Nanobody variants against 50S ribosomal protein L18

The target is 50S ribosomal protein L18 from Mesangiospermae.

Target sequence: MATGTSHLLRLLLSCRKITAQVTTSTTNTIIAMASSSEQEFAKLCKAKLNRVPRRRNLWDSKIAYRVGEKLGDRLNEVGVCKVEIDVEEEVNRPVHYRKMVKPLFESVEFKGITVIGAEKLDF

Starting nanobody, numbered sequentially rather than by an antibody scheme: QLQLVESGGGLVQAGGSLRLSCTASGSTQYMGWFRQGPGKEREFVASIDWSTGKTYYVDSVKGRFTISRDNAKNTLYLQMNSLKSEDTAVYYCAALWDDYDYISVHWGKGTRVTVSS

Here is the predicted structure of the unmutated complex.
């Protein structure tokens, strides 16, 4: 049974959006993803734009959490209970991004999905 | 701001049971339990969505542990049955805190569970 196939969780970050993708390690096939650009998040991003001039990002830790929550739901729908991150890639991000994305990984964990490597993101 | 107080840890023989409690000083959206065994990394154990009551478990505890809540007391419980030596760990209560400007996970100080054979 191939249910133990390695699944890689990667974050694609820009000032405009945060996207989380889960792929199979062997074929790079996307099996689940979630992004702050999806219509259900438009209200949250718009509210941030209408506030005081900002910290350069259209998303924050709350949006990152919501993206992780959606990803966790989608992983549960496809029966994936374990994903792995590239710890070296994550620890090399600027400190402010590391703090902002940590809630994404934690919300995925709260959905019952093991995020291998997340425990090492302590800075 | 948010404070989490765990209790219920102790020494128990394999096959026994313990009930952990965690009282939160304020409201939260998700609460859960993590654990860290000797020489091991912290791992997820169980969680509950506070508003819906939906629960999540790591496979290794499924069928043996039950997470539950008491909304009136802001208290999270973990009923641990059929305990095994590999369940020996410090158990941490964790809660997702939603502040006006950001969201973060808050941790209790932990309660030690030792399962003897």
């Amino acid at each position: 049974m191939a249910t133990g196939t390695s699944h890689l969780l990667r974050l694609l970050l820009s000032c405009r959006k945060i996207t989380a993708q889960v792929t199979t390690s062997t074929t790079n096939t996307i099996i689940a993803m979630a992004s702050s650009s999806e219509q259900e998040f438009a209200k949250l991003c718009k509210a941030k734009l209408n506030r005081v001039p900002r910290r350069r990002n259209l998303w924050d830790s709350k949006i990152a959490y919501r993206v992780g929550e959606k990803l966790g739901d989608r992983l549960n729908e496809v029966g994936v209970c374990k994903v792995e991150i590239d710890v070296e890639e994550e620890v090399n991000r600027p400190v402010h991004y590391r703090k902002m994305v940590k809630p994404l990984f934690e919300s995925v964990e709260f959905k019952g999905i093991t995020v291998i490597g997340a425990e090492k993101l302590d800075f | 701001q948010l404070q989490l107080v765990e209790s219920g840890g102790g020494l128990v023989q394999a096959g026994g049971s313990l009930r952990l409690s965690c009282t939160a000083s304020g409201s939260t959206q998700y609460m859960g339990w993590f654990r860290q065994g000797p020489g091991k990394e912290r791992e997820f154990v169980a969680s509950i969505d506070w508003s819906t009551g939906k629960t999540y478990y790591v496979d290794s505890v499924k069928g043996r542990f039950t997470i539950s809540r008491d909304n009136a007391k802001n208290t999270l419980y973990l009923q641990m049955n059929s305990l095994k030596s590999e369940d020996t760990a410090v158990y941490y209560c964790a809660a997702l805190w939603d502040d006006y400007d950001y969201i973060s996970v808050h941790w209790g100080k932990g309660t030690r569970v030792t399962v003897s054979s």

All structures and shifts in binding described here are computed predictions, and none has been checked by measurement.

1. The first mutant combines L96->V, D99->S and Y100->G, and is predicted to outperform the starting design. Binder V96 keeps the leucine's contact with target Y65 and also meets F110. Binder D99 only grazed target K62, and serine has no steady partner. G100 gives up the tyrosine's packing and hydrogen bond with target R51 but keeps the backbone hydrogen bond to K62. Binder Y30 also leaves target Y65, and binder I103 loses its backbone bond to target S61. With so much lost, the contacts do not readily explain the gain. All three changes carry forward.

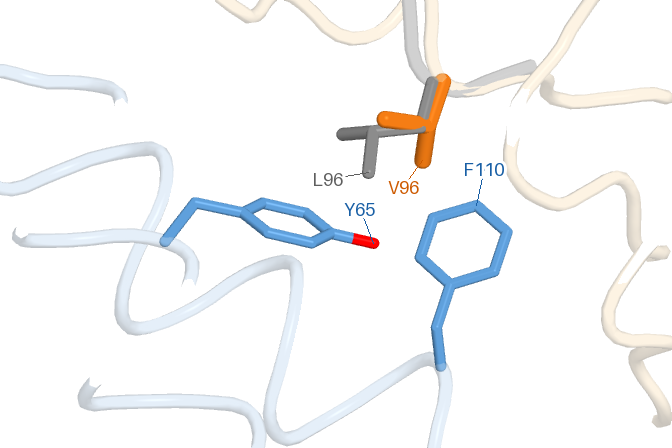
Binder L96->V beside target Y65 and F110, with the old side chain gray, the new one orange and target residues blue. These views use one predicted model apiece and draw its polar contacts as dashes; some don't hold up in repeat predictions, and the text doesn't count them.

2. The D98->N substitution reduces predicted affinity relative to the best design so far. The binder's aspartate forms a salt bridge with target K62, whereas asparagine, similar in size but neutral, hardly reaches that lysine. The likely cost is giving up an interaction and putting nothing in its place. D98 stays.

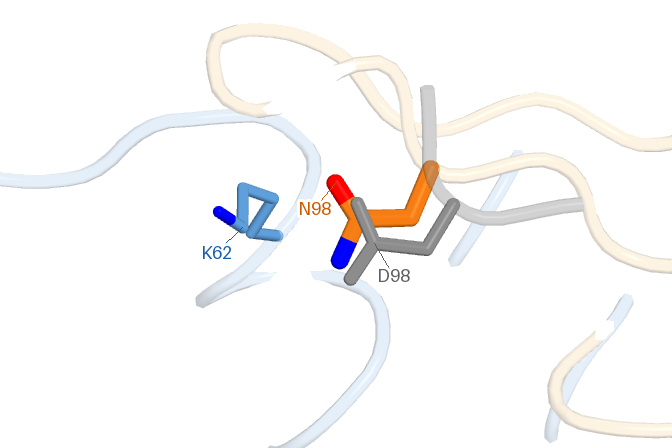
Binder D98->N beside target K62.

3. According to the modelling, Y56->W with I103->W likely diminishes binding. Binder W56 still lies against target K111 but lacks the tyrosine's hydrogen bond to it, and binder Y30 loses its own bond to that lysine while regaining target Y65. W103 keeps contact with target K62 and Y65, adding P103 and a backbone hydrogen bond to S61. The added packing may not repay the lost polar contacts, though the two changes cannot be judged separately. Neither is kept.

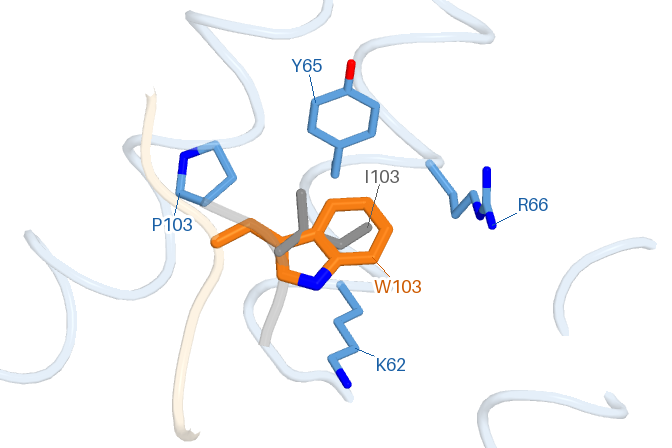
Binder I103->W among target K62, Y65, R66 and P103.

4. With Q29->L, the binder's predicted hold on the target is tighter. The glutamine only brushed target R66, while leucine settles against target Y65, and neighbouring binder Y30 returns to the same ring. An aromatic ring is a good partner for an aliphatic side chain, so better burial of Y65 probably accounts for the gain. This becomes the best design so far.

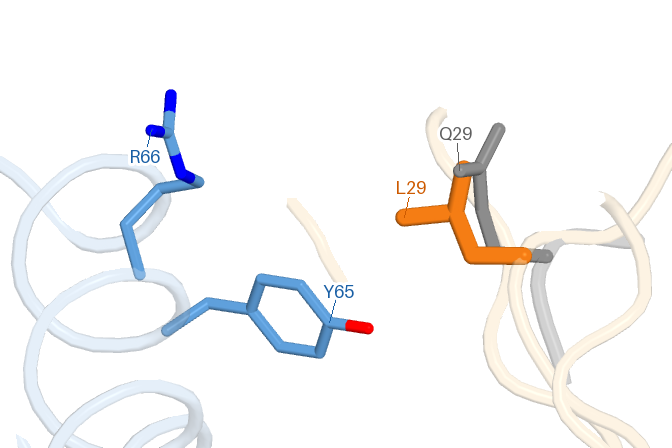
Binder Q29->L beside target Y65 and R66.

5. The computed verdict on A94->L is greatly reduced binding. Binder A94 sits just at the edge of target F110. Leucine makes fuller contact with the ring, but binder V105 loses its own contact there. This suggests that space around F110 is tight, and that a larger side chain at 94 disturbs the existing fit. Alanine is retained.

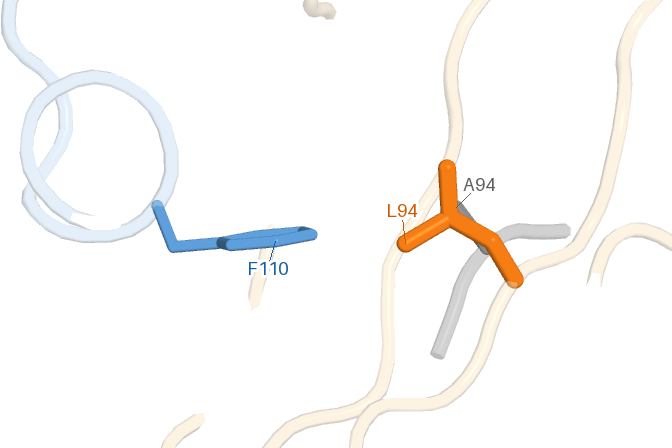
Binder A94->L beside target F110.

6. The mutant carrying Y30->P and I103->F is predicted to underperform the best design so far. Binder Y30 lies against target Y65, F110 and K111 and hydrogen bonds to E69 and K111; proline retains only F110. Binder F103 keeps target K62 and Y65 and adds R66. The penalty could come from proline's backbone constraint, its reduced reach or the bulkier ring at 103, and this pair cannot distinguish them. Both changes are dropped.

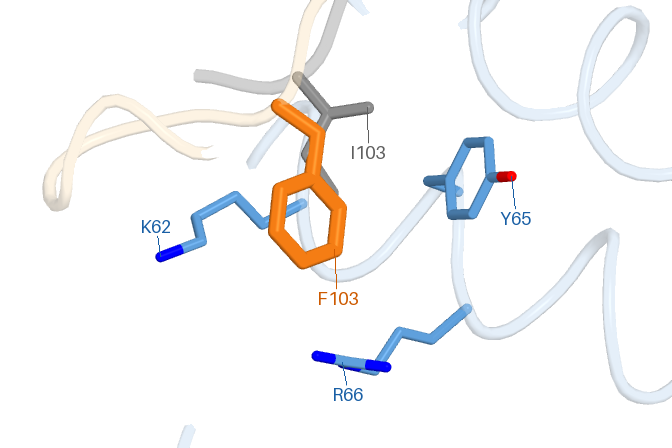
Binder I103->F among target K62, Y65 and R66.

7. Together, L29->V, G32->S and I103->V sharply reduce predicted affinity. Beforehand, binder L29 and I103 both rest on target Y65, with the isoleucine also on target K62, and binder G32 is just within reach of target F110. The mutant cannot be placed reliably on the target, so there are no new contacts to read. Shortening two hydrophobic side chains or adding bulk near F110 could each contribute. None is kept.

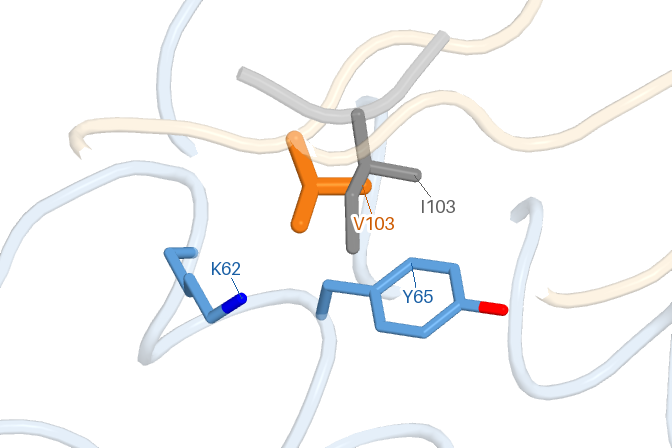
Binder I103->V with target K62 and Y65.

8. In the model, the combination of M31->R, Y56->F and V105->I likely weakens binding. Binder position 31 scarcely meets target F110 with either side chain. F56 preserves the packing against target K111 but has no hydroxyl for the hydrogen bond, and binder I105 stays on target E106 while losing F110. Either loss might matter, as might an effect of the arginine within the nanobody itself. The best design so far stands.

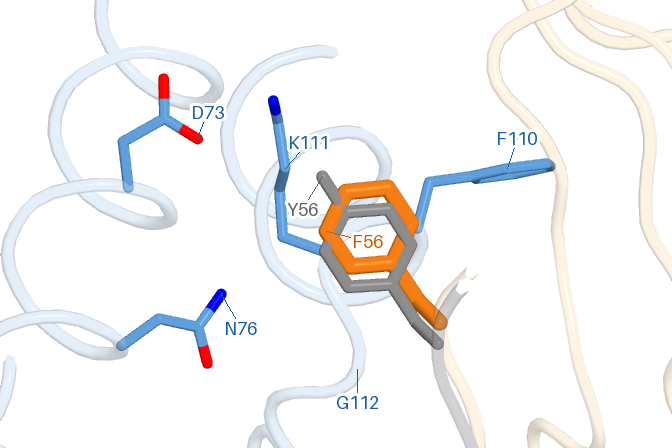
Binder Y56->F with target D73, N76, F110, K111 and G112.

9. Changing I103->R leaves the modelled hold on the target far looser. Arginine lies against target K62 and Y65 just as isoleucine does, so the contacts alone do not explain the drop. A reasonable inference is that a positive charge is unwelcome beside that lysine, in a spot previously filled by a compact hydrophobic group. I103 stays.

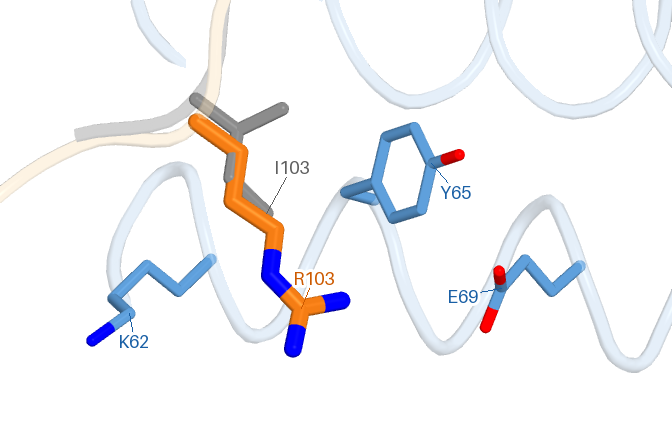
Binder I103->R among target K62, Y65 and E69.

10. For Y30->L, G32->R and S47->R together, the predicted verdict is much weaker binding. All three binder positions border target F110. Binder Y30 also hydrogen bonds to target E69 and K111, and binder S47 to the backbone of F110. No dependable binding geometry emerges for the mutant. Two long, charged side chains in place of glycine and serine plausibly overcrowd the site, although no single change can be blamed. All are discarded.

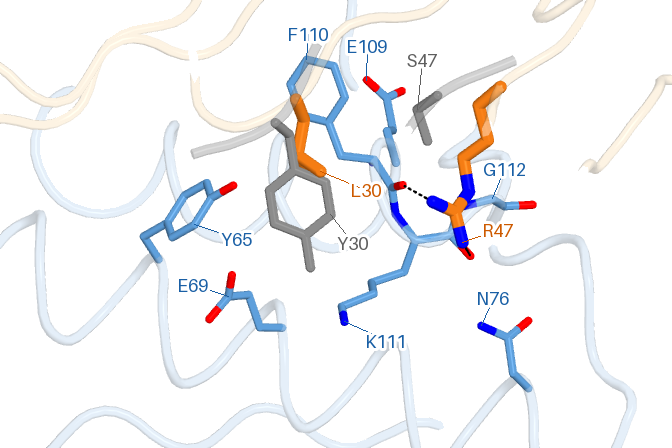
Binder Y30->L and S47->R with target Y65, E69, N76 and E109 through G112.

11. The I103->K mutant is predicted to fall far short of the best design so far. Lysine keeps the contact with target Y65 but loses K62. Elsewhere, binder Y30 loses target Y65 and its hydrogen bond to E69, binder Y56 picks up target G112, and binder E41 is no longer near the like charge of target E119. These scattered differences suggest a shift of the whole binder, perhaps from repulsion by K62, as proposed for arginine. Isoleucine again stays.

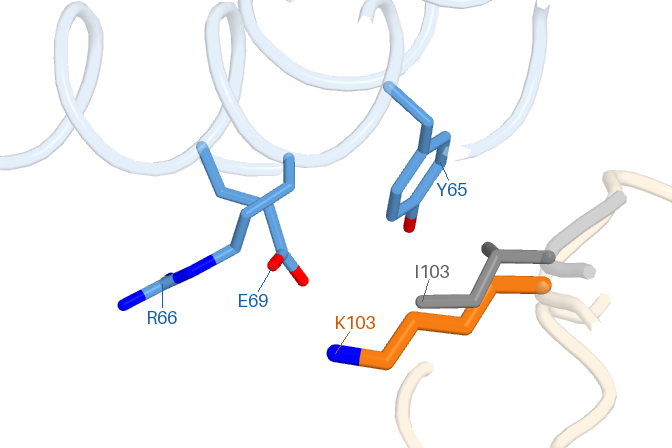
Binder I103->K with target Y65, R66 and E69, the old binder laid onto the new pose.

12. The paired substitutions V96->L and V105->R enhance predicted affinity. Leucine, the starting residue at binder position 96, reaches target E106 and S107 as well as Y65 and F110. Binder R105 preserves the packing on target E106 and F110, and adds a salt bridge to E109 and a backbone hydrogen bond to E106. Arginine seems well suited here, offering a nonpolar stem to the ring and a positive tip to an acidic stretch of helix. Binder A94, Y102 and I103 gain contacts with target F110, K99 and S61, respectively, while binder E41 and F44 lose packing on target E119 and E109, and binder G100 loses its backbone bond to target K62. The credit belongs to the pair, and both carry forward.

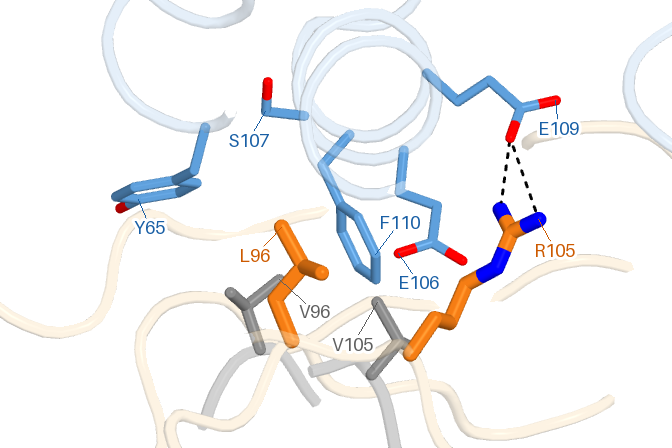
Binder V96->L and V105->R among target Y65, E106, S107, E109 and F110.

13. By the model's account, D49->N with Y56->G likely has little effect on binding. Binder D49 sits near the like charge of target E69, and asparagine turns that encounter into a hydrogen bond. Glycine at 56 gives up both the packing and the hydrogen bond with target K111, and binder L96 slips off target E106. A gain and a loss may be cancelling, or both may be small. Neither change is adopted.

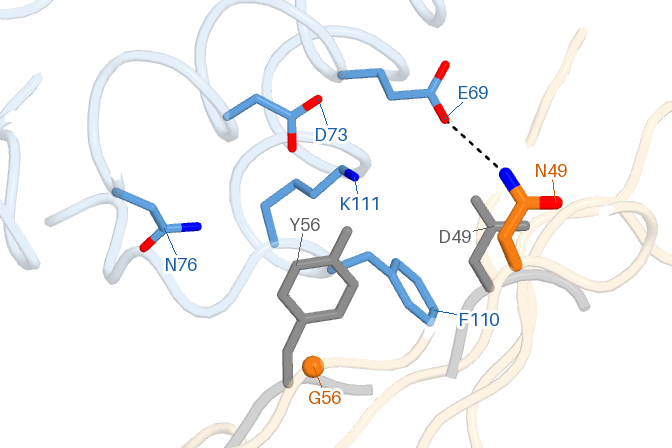
Binder Y56->G and D49->N with target E69, D73, N76, F110 and K111.

14. With S47->Y, the computed grip on the target is much looser. The binder's serine fits against target F110 and hydrogen bonds to its backbone. Tyrosine still touches F110 but trades that bond for packing and a hydrogen bond with target K111, while binder Y56 loses its own bond to the lysine. The site appears to need a small polar group that can approach the target's main chain. S47 is retained.

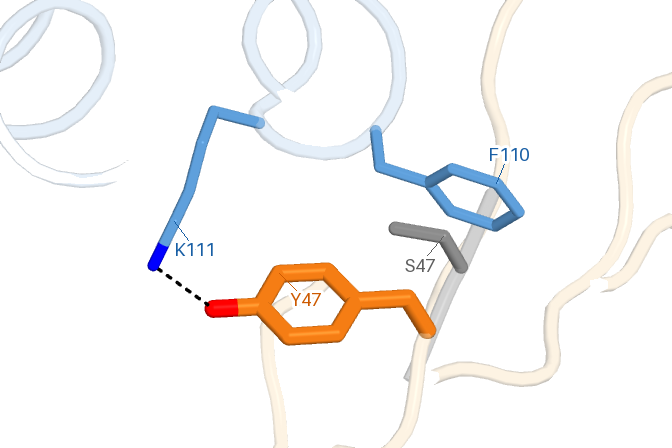
Binder S47->Y beside target F110 and K111.

15. The modelled verdict on D49->Y with Y102->F is essentially unchanged binding. Binder Y49 removes the negative charge near target E69 but only skims that residue and Y65. Binder F102 holds on to target S61 and K99 and loses M100. Binder F34 gains packing on target E109, binder G100 recovers its backbone bond to target K62, and binder R105 adds a salt bridge to target E106. These extra contacts bring no evident net benefit, and the pair is left behind.

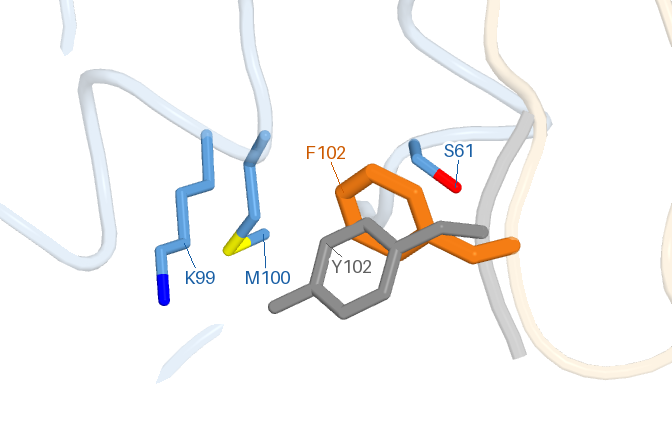
Binder Y102->F among target S61, K99 and M100.

16. The D98->W mutant is predicted to match the best design so far. The salt bridge with target K62 disappears, and the binder's tryptophan rests against the lysine instead. An indole can cover a lysine's aliphatic chain, which may supply the compensation that asparagine lacked in an earlier background. Engaging K62 thus seems more important than the means of doing so. D98 stays.

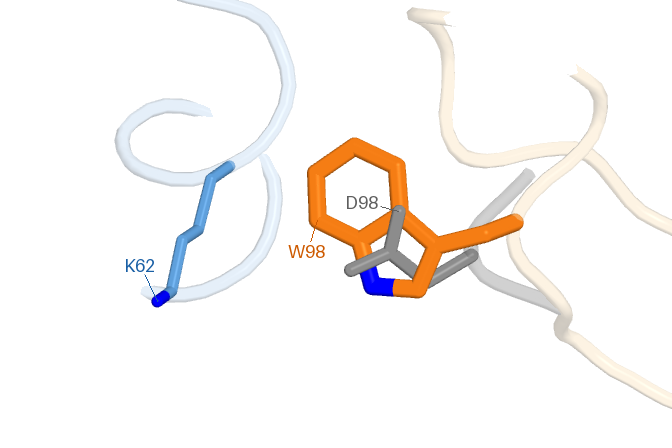
Binder D98->W beside target K62.

17. The Y30->M substitution is about neutral for predicted affinity. Methionine keeps contact with target F110 but gives up the tyrosine's packing on Y65 and E69 and its hydrogen bonds to E69 and K111. Binder R105 meanwhile exchanges its backbone bond to target E106 for a salt bridge. The tyrosine's hydrogen bonds look dispensable in this background, which cautions against blaming their loss for the earlier proline mutant's result. The design keeps Y30.

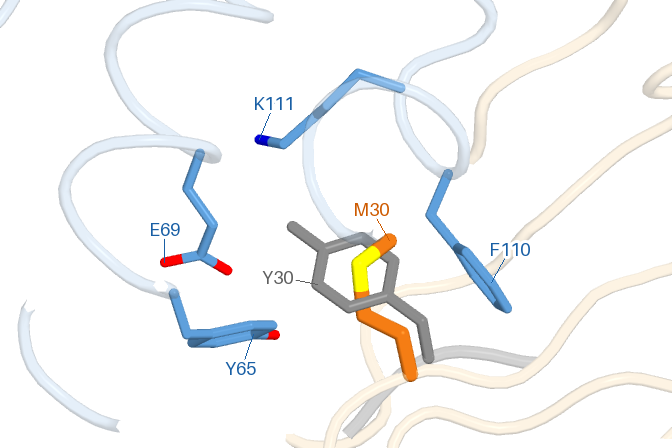
Binder Y30->M among target Y65, E69, F110 and K111.

18. The modelling indicates that G32->F, Y56->L and I103->T together likely diminish binding severely. Before the changes, binder G32 lies at the fringe of target F110, binder Y56 contacts and hydrogen bonds to target K111, and binder I103 meets target S61, K62, Y65 and P103. The mutant yields no trustworthy complex. Every mutant that replaces G32 ends this way, hinting at a lack of room, but each also carries other changes. None of the three is kept.

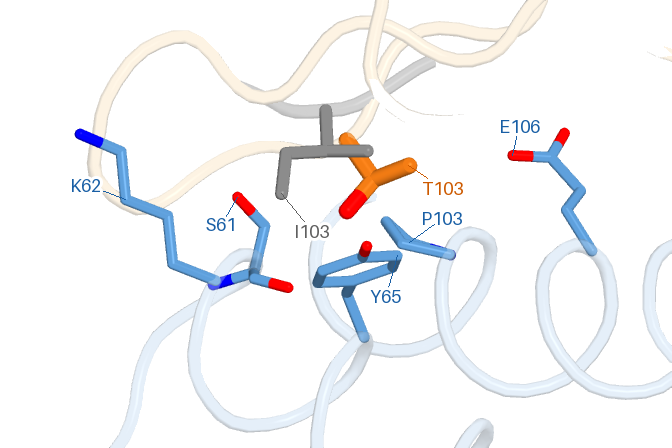
Binder I103->T with target S61, K62, Y65, P103 and E106, the mutant laid onto the earlier design's pose.

The best design overall is mutant 12, which has a confidently modelled interface and is predicted to bind far better than the start. It differs from the starting nanobody by Q29->L, D99->S, Y100->G and V105->R, position 96 having returned to leucine.

Final sequence: QLQLVESGGGLVQAGGSLRLSCTASGSTLYMGWFRQGPGKEREFVASIDWSTGKTYYVDSVKGRFTISRDNAKNTLYLQMNSLKSEDTAVYYCAALWDSGDYISRHWGKGTRVTVSS

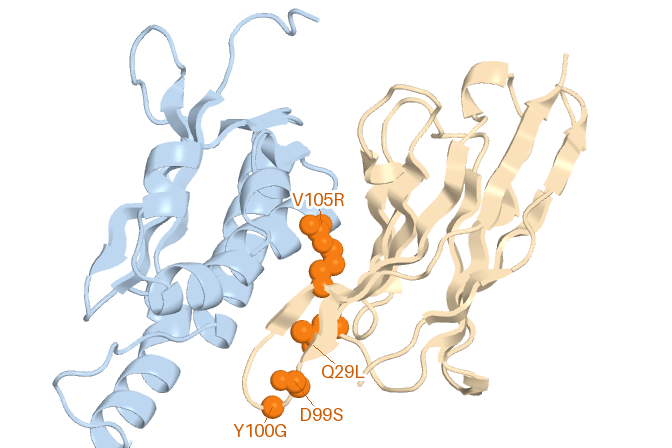
The whole final complex, with the target pale blue, the binder pale orange and the side chains that differ from the start as orange spheres.

The predictions favor a binder that closely covers the target's two helical aromatics, Y65 and F110. Binder L29, Y30, L96 and I103 supply the hydrophobic surface for Y65, while F110 is surrounded by binder Y30, F34, F44, S47, A94, L96 and R105. Near that ring, small side chains matter as well as large ones: the models prefer serine at binder position 47, alanine at 94 and, less certainly, glycine at 32. Position 30 accepts either tyrosine or methionine.

Around this core, the predictions favor arginine at binder position 105, tested together with L96, facing target E106 and E109. Position 98 should engage target K62, through either aspartate's charge or tryptophan's packing. Small residues at 99 and 100 belong to a favorable set, though neither was tested alone. Binder Y56 is a reasonable partner for target K111, but its loss is tolerated alongside D49->N. The changes to avoid are a positive charge at 103, where isoleucine remains the preferred residue, bulk at 47 or 94, and a side chain at 98 that leaves K62 unengaged.